Designing a minibinder against a Streptomyces SCP2 domain

The target was an SCP2 domain-containing protein from Streptomyces, possibly one domain of a larger protein. Its site comprised two helical stretches, one bearing a histidine and followed by a short loop, the other mixing arginines with aliphatic side chains, plus a nearby leucine.

Target sequence: MVTTSGTASFPDESWIGRWIEHVWKDPELCHTGRFSNFLIELVVSDGREIKLTYRAGTLALGDSEESDGETLTLCADLHTWTELFHGPPQPLRHDLLALLKHSQGIELRKGRLTLIRNLRVITRLVELGKNVEIH

Starting 94-residue binder: GFDGMSDDELEEVLLVIAAVAEALIDRIKKISPDAREKVDKIERLLQKIYDKFAKSDPEERKRILEEGIQALIKFAETMNLEEFAEMFEELLNQ

Predicted structure:
């Protein structure tokens, strides 16, 4: 299918769909995340909210009742999300953990223990998102 | 020690533990083509620490962190990755 979404980027649904495809194709994440089950909410300061459920190697759009109450909520302005996923990286703002420490970065609004327990999965999810082509 | 730390500060220590352990796992994967068993071992150790921490009150959390860090130091030493053992030691002796 030829698409006109050559500028599709976070948080466009077509971009998220391709992110989801990268996730289930990644053998490292399929192994590392085989026991992980959580909801991740990505909130843009302009009010947009993306809810994704991760379960055993699969990322899916929307809520799932099977998340076992594990929820992670990350908030930032659109510029920061765009920088994280689409670059270019800046010193001390180059990955999720750096932005979580930054005073003008990503706010961990909810789910610190969820983040910690699933840190390898979550950091890999972000890295896979960086690999999604912007068309 | 961790005496006098709030719950939030203890959780921040746990986040640092997790971040250092992630870097250690990445190093193991780069230097060992048969790293899966070694990575699985440290992942099980980390999950045990996280589960105990989540179920415990603040006083027990301090002990869990101390014991967990000591186990991670020993693991890093067994892997001959002394720079990671030193990182964990610094966290323990802050």
């Amino acid at each position: 299918m030829v698409t006109t979404s050559g500028t599709a980027s976070f948080p466009d649904e077509s971009w998220i769909g391709r992110w989801i495809e990268h996730v289930w194709k990644d053998p490292e994440l399929c192994h590392t995340g085989r026991f992980s089950n959580f909801l991740i909410e990505l909130v843009v300061s302009d009010g947009r909210e993306i809810k994704l459920t991760y379960r055993a190697g699969t990322l899916a759009l929307g809520d799932s009742e099977e998340s076992d109450g594990e929820t992670l909520t990350l908030c930032a302005d659109l510029h920061t999300w765009t920088e994280l996923f689409h670059g270019p990286p800046q010193p001390l703002r180059h990955d999720l953990l750096a932005l979580l420490k930054h005073s003008q970065g990503i706010e961990l609004r909810k789910g610190r223990l969820t983040l910690i327990r699933n840190l390898r999965v979550i950091t890999r999810l972000v890295e896979l998102g960086k690999n999604v082509e912007i068309h | 020690g961790f005496d006098g730390m709030s719950d939030d500060e203890l959780e921040e220590v746990l986040l640092v533990i997790a971040a250092v352990a992630e870097a250690l796992i990445d190093r193991i994967k780069k230097i060992s083509p048969d790293a899966r068993e070694k990575v699985d071992k440290i992942e099980r150790l980390l999950q045990k620490i996280y589960d105990k921490f989540a179920k415990s009150d603040p006083e027990e959390r301090k002990r869990i962190l101390e014991e967990g860090i000591q186990a991670l130091i020993k693991f890093a030493e067994t892997m001959n990755l002394e720079e990671f053992a030193e990182m964990f030691e610094e966290l323990l002796n802050q």

All structures and outcomes here were predicted by computer, and none was checked by experiment.

The binder initially met the site with two helices. On the first, E11 formed a salt bridge with target R112, L14 and L15 lay against target I116, and E22 and I25 rested on target R120. On the second, R36 and D40 hydrogen-bonded to target H31, E43 and D51 paired with target R120 and R117, and Y50 and F53 leaned on the arginine-rich helix. Each trial mutated the running best, beginning with this design.

Trial 1, L15F, left predicted affinity about the same. The leucine had touched target I116, and the larger phenylalanine also reached L97 and L119. However, binder Q47 lost its hydrogen bond to the backbone of target R117, perhaps offsetting the added hydrophobic contact. The starting design remained the running best.

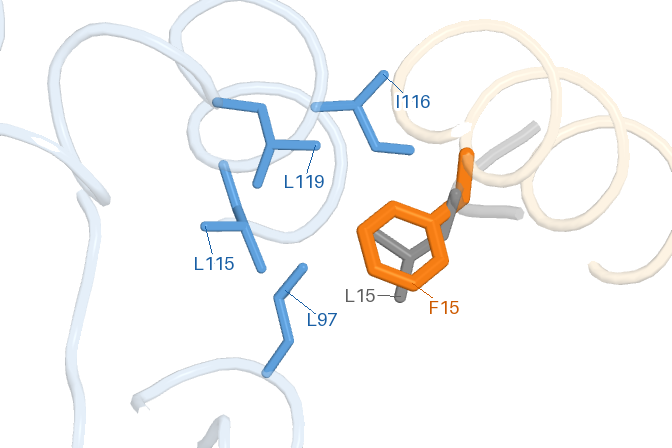
L15F is shown near target L97, L115, I116 and L119, with the old side chain gray, the new one orange and target residues blue. Dashes in these pictures mark polar contacts in a single prediction; the text goes by what most predictions agree on, which may be fewer bonds.

Trial 2 combined E11I and L15A, and underperformed badly in silico. The variant could not be placed reliably on the target. Isoleucine cannot replace the salt bridge to target R112, and alanine offers I116 much less surface than leucine, so either could have been responsible.

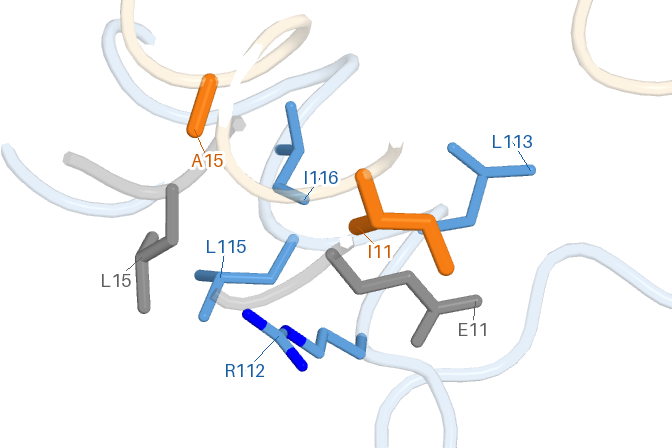
E11I and L15A are shown with target R112, L113, L115 and I116.

In trial 3, A19D with I25V, predicted affinity was far lower, and the binding mode was uncertain. A19 had grazed target L97 and L119, while I25 had rested on R120. A short acid beside leucines or a smaller side chain against the arginine might each be costly.

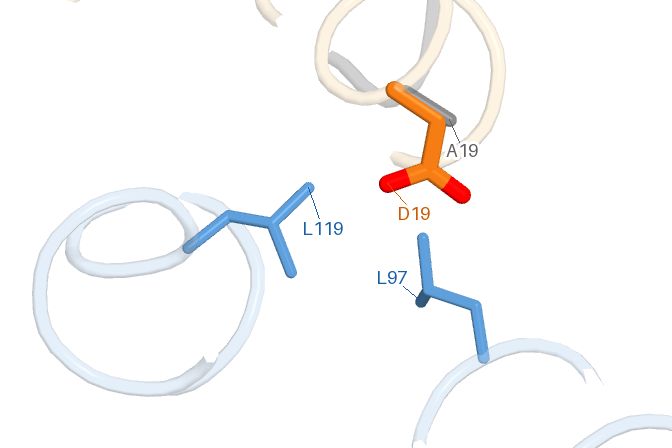
A19D, overlaid on the earlier design's pose, is shown near target L97 and L119.

Trial 4, L46N, underperformed in silico and gave no dependable complex. L46, on the second helix, had made no consistent contact with the target, so the interface did not explain this. A polar asparagine may have unsettled the binder's own fold.

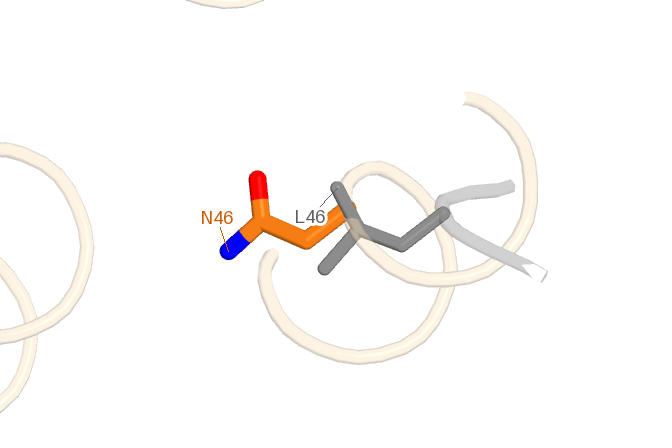
L46N is shown with no target residue close enough to draw.

With L14W and A19M in trial 5, predicted affinity dropped steeply. L14 had lain against target I116, and A19 had brushed L97 and L119. Both replacements were bulkier and might have crowded the first helix away, though no trustworthy arrangement emerged to show it.

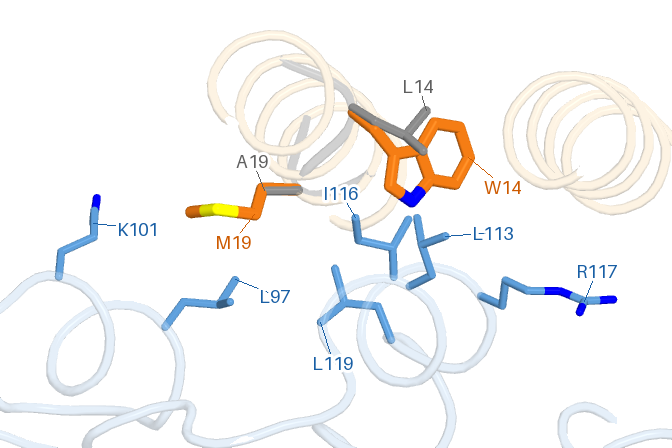
L14W and A19M, overlaid on the earlier pose, are shown with target L97, K101, L113, I116, R117 and L119.

Trial 6 introduced D8I and E11R, and predicted affinity was much lower. Binder D8 had skimmed target R112, and E11 had paired with it. The mutations removed both acids and put a positive charge beside that arginine, plausibly explaining why the binder no longer docked convincingly.

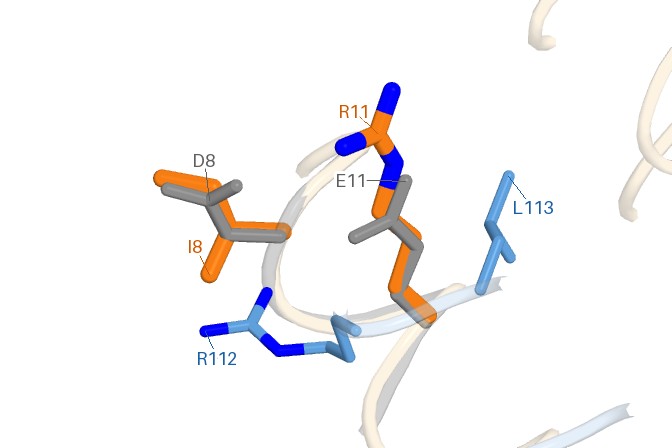
D8I and E11R, overlaid on the earlier pose, are shown near target R112 and L113.

The pair in trial 7, A18K and E22Q, underperformed by a wide margin in silico, leaving the binder's position unresolved. A18 had lightly touched target I116 and L119, an unpromising setting for a long, charged lysine. E22 had lain against target R120, and its share of the loss was unclear.

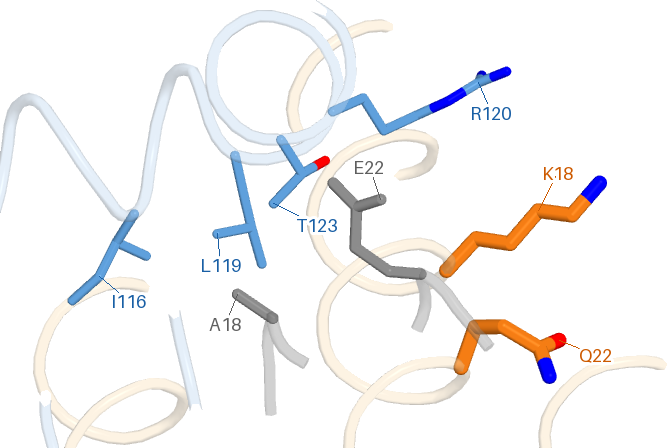
A18K and E22Q are shown with target I116, L119, R120 and T123.

Trial 8 tested A18Q alone, and predicted affinity was far lower. Even an uncharged replacement left the docking uncertain. Alanine's slight contact with target I116 and L119 may have reflected a tight space, or a surface unsuited to polar groups.

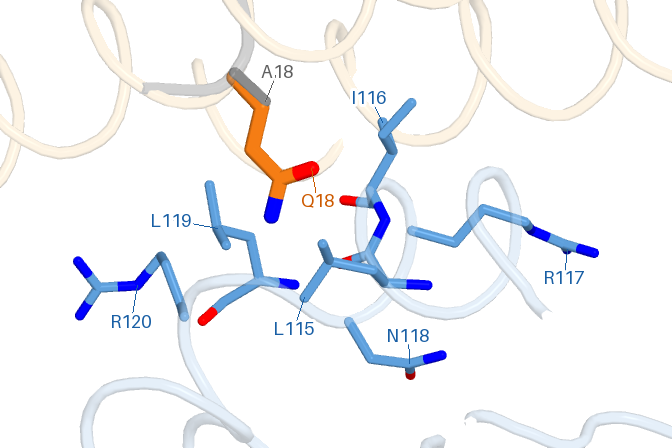
A18Q, overlaid on the earlier pose, is shown beside target residues L115 through R120.

Trial 9, R36P with E43N, underperformed in silico and yielded no reliable placement. Both lay on the second helix, where R36 had hydrogen-bonded to target H31 and E43 had paired with R120. Proline cannot donate that bond and asparagine lacks the charge, but their effects were not separated.

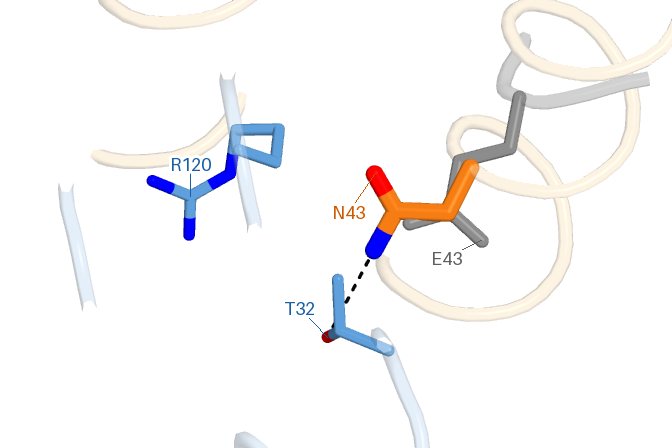
E43N is shown near target T32 and R120.

For A18I, in trial 10, predicted affinity fell sharply, with no well-defined complex. Isoleucine should suit the chemistry of target I116 and L119, yet it fared like lysine and glutamine. All were larger than alanine, which suggested that position 18 had little room.

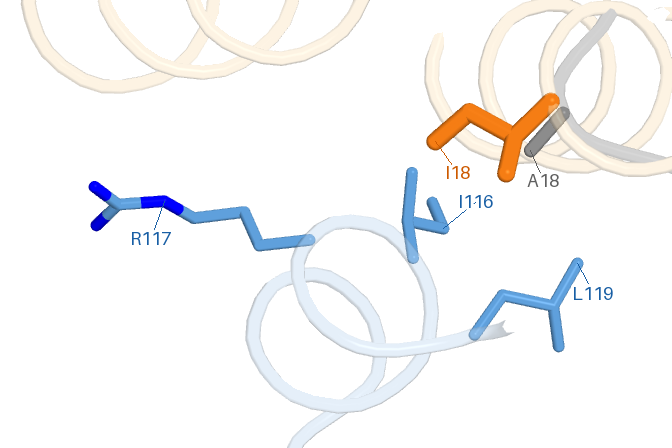
A18I, overlaid on the earlier pose, is shown with target I116, R117 and L119.

Trial 11 paired L15F with Q47R and outperformed the starting design in silico. F15 spread beyond target I116 to L97, L115 and L119, a hydrophobic patch well suited to an aromatic ring. Position 47 traded its hydrogen bond to the target R117 backbone for contact with loop residue F35. Since L15F alone had been neutral, Q47R appeared to contribute, though perhaps only alongside F15. Both were carried forward in the new running best.

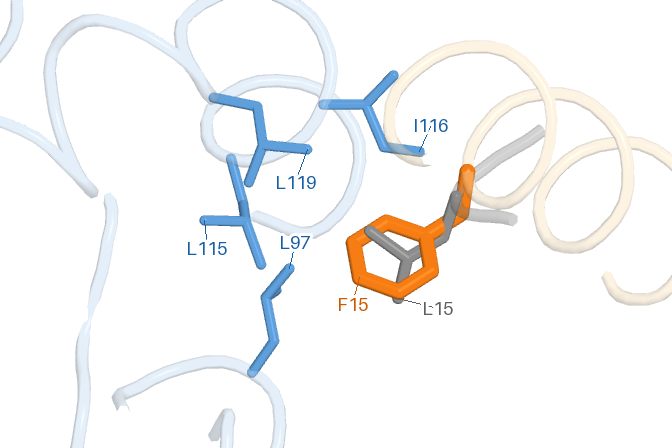
L15F is shown with target L97, L115, I116 and L119.

In trial 12, E43H with D51Q, predicted affinity was far lower than for the running best. These second-helix acids had formed salt bridges with target R120 and R117, respectively. Losing both negative charges probably explained why the variant found no settled position.

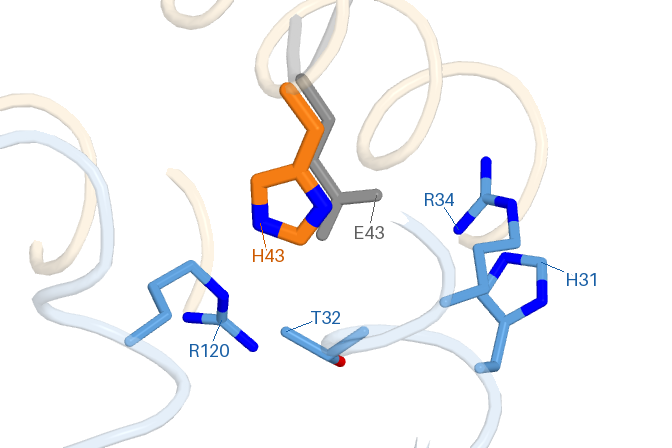
E43H, overlaid on the earlier pose, is shown with target H31, T32, R34 and R120.

Trial 13, A19E with R47A, performed about level with the running best in silico. Position 19 went from grazing target L119 to a salt bridge with K101. Meanwhile A47 no longer reached target F35, and binder E11 lost its bridge to R112. Gains and losses may have cancelled, and neither mutation was kept. Evidently position 19 could accept a long acid in this setting.

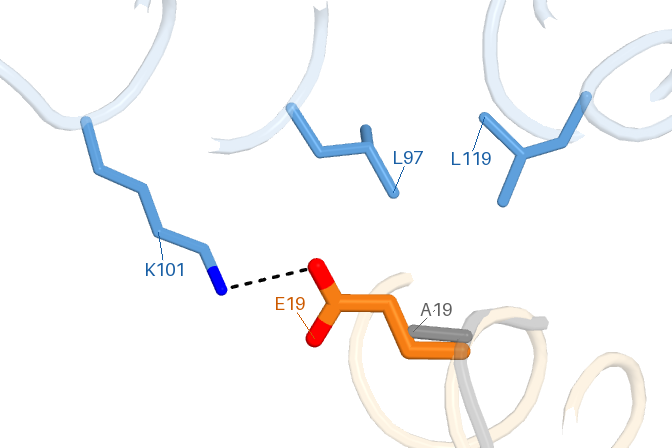
A19E is shown near target L97, K101 and L119.

Trial 14, E11S, underperformed severely in silico. The glutamate had lain along target R112 and L113 while pairing with the arginine, whereas serine only brushed R112 and I116. This single mutation suggested that glutamate's charge and reach mattered, consistent with the earlier isoleucine and arginine variants.

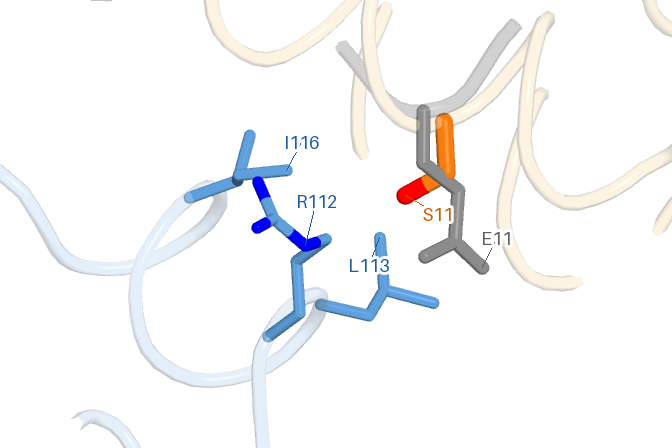
E11S is shown with target R112, L113 and I116.

With E22L in trial 15, predicted affinity was far higher. Leucine kept the contact with target R120 and added T123. Glutamate had made no salt bridge here, so a nonpolar side chain probably better suited the arginine's hydrocarbon stem and the threonine's methyl group. The gain came even though binder R47 lost its close contact with target F35 and approached the like-charged R117. E22L joined the running best.

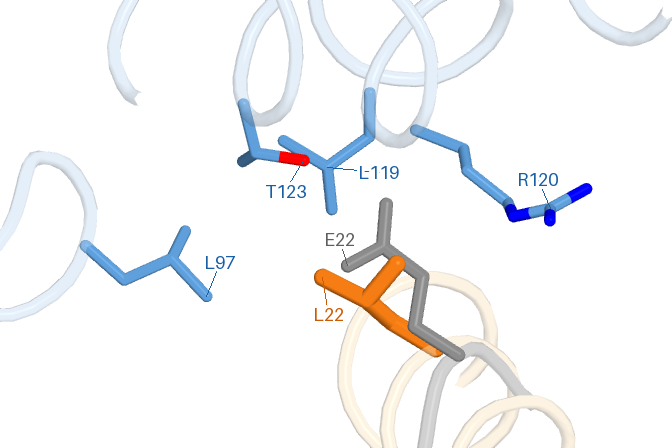
E22L is shown with target L97, L119, R120 and T123.

Trial 16, A54K, underperformed that design in silico. Alanine had just touched target R117, and lysine instead formed a salt bridge with E70. Binder R47 regained target F35, but Y50 shifted from I116 toward L113, and E11 lay less closely against R112. That rearrangement, or added positive charge near R117, may have outweighed the new bridge.

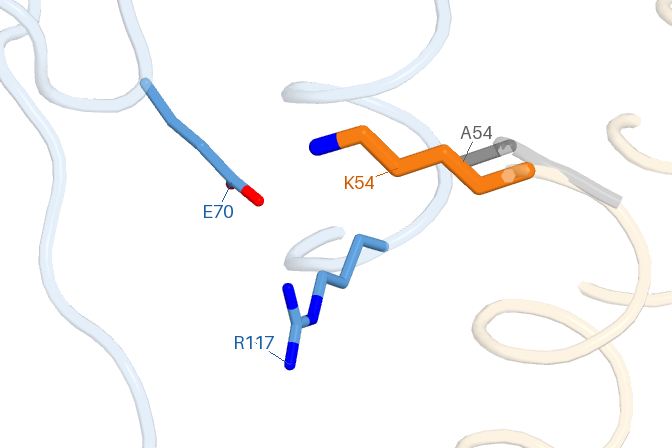
A54K is shown near target E70 and R117.

Predicted affinity was essentially unchanged by E43D and Y50V in trial 17. The shorter acid still paired with target R120, and valine retained R117 while giving up I116. Binder D40 and R47 gained contact with target H31 and F35, possibly compensating. The running best stayed as it was.

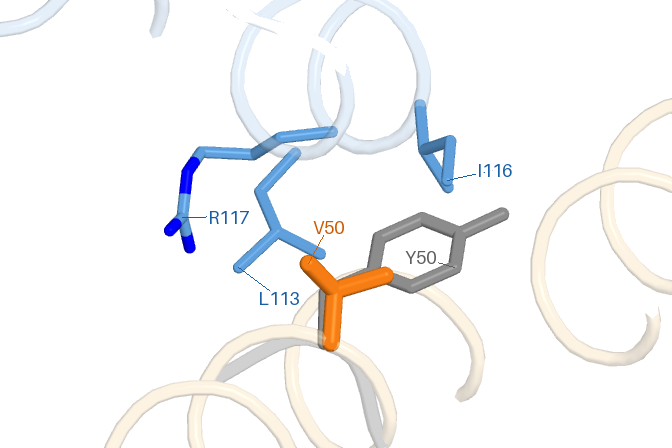
Y50V is shown with target L113, I116 and R117.

Trial 18, E12D, roughly matched the running best in silico and was not adopted. Position 12 went from skimming target R112 to forming a salt bridge with it. Binder E11 already paired with that arginine, so another acid may have had little to add.

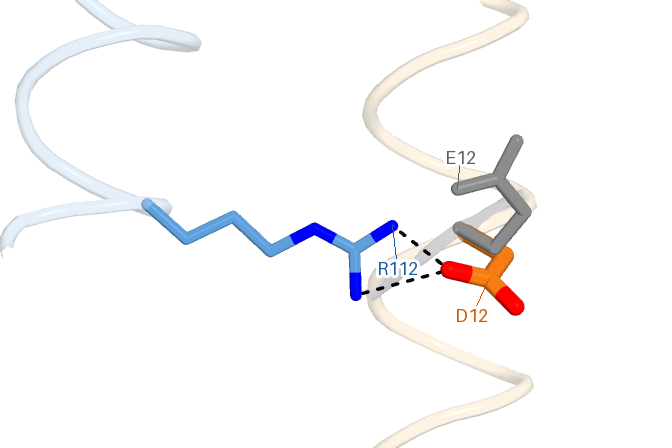
E12D is shown beside target R112.

Trial 19 combined E12D and A54K, and predicted affinity was lower. D12 again bridged to target R112, while K54 only grazed E70, and binder Y50 again moved from target I116 to L113. Given the results for each mutation alone, the lysine was the likelier cause.

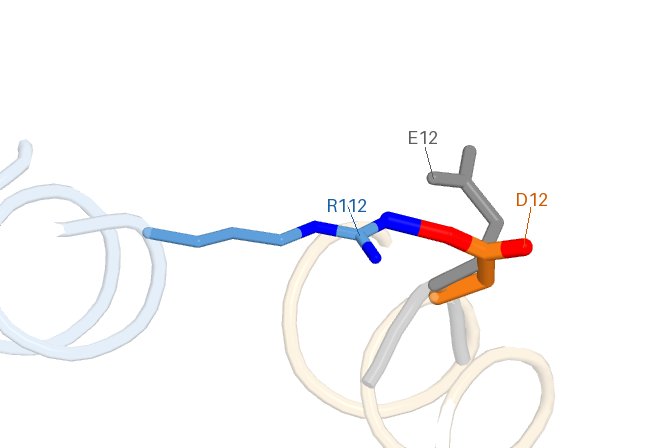
E12D, from the variant also carrying A54K, is shown beside target R112.

The best design overall was therefore that of trial 15, carrying L15F, E22L and Q47R. It far outperformed the start in silico, with a confidently modelled interface. In that model, binder R47 hydrogen-bonded to the backbone of target F35, and binder D40 formed a salt bridge with target R34.

Final sequence: GFDGMSDDELEEVLFVIAAVALALIDRIKKISPDAREKVDKIERLLRKIYDKFAKSDPEERKRILEEGIQALIKFAETMNLEEFAEMFEELLNQ

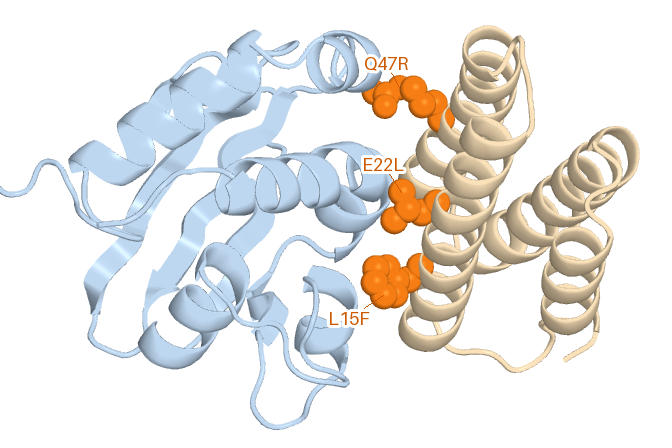
The final complex is shown with the target pale blue, the binder pale orange and side chains that differ from the start as orange spheres.

For this target, the predictions favored a hydrophobic first-helix face supported by well-placed acids. Leucine at binder position 22, against target R120 and T123, gave the clearest gain. L14 and F15 covered target I116, with F15 extending over the neighbouring leucines, although it helped only when introduced with R47. Position 11 called for glutamate opposite target R112, and position 18 for a side chain as small as alanine.

On the second helix, the predictions favored keeping acids at binder positions 43 and 51, facing target R120 and R117, though these were changed only in paired mutations. Aspartate appeared acceptable at 43, as did valine at 50, when introduced together. Binder R36 and D40 met target H31, and F53 met target L113. The changes to avoid were enlarging A18, removing the acid at 11, placing asparagine at 46 and placing lysine at 54. An extra salt bridge did not by itself raise predicted affinity.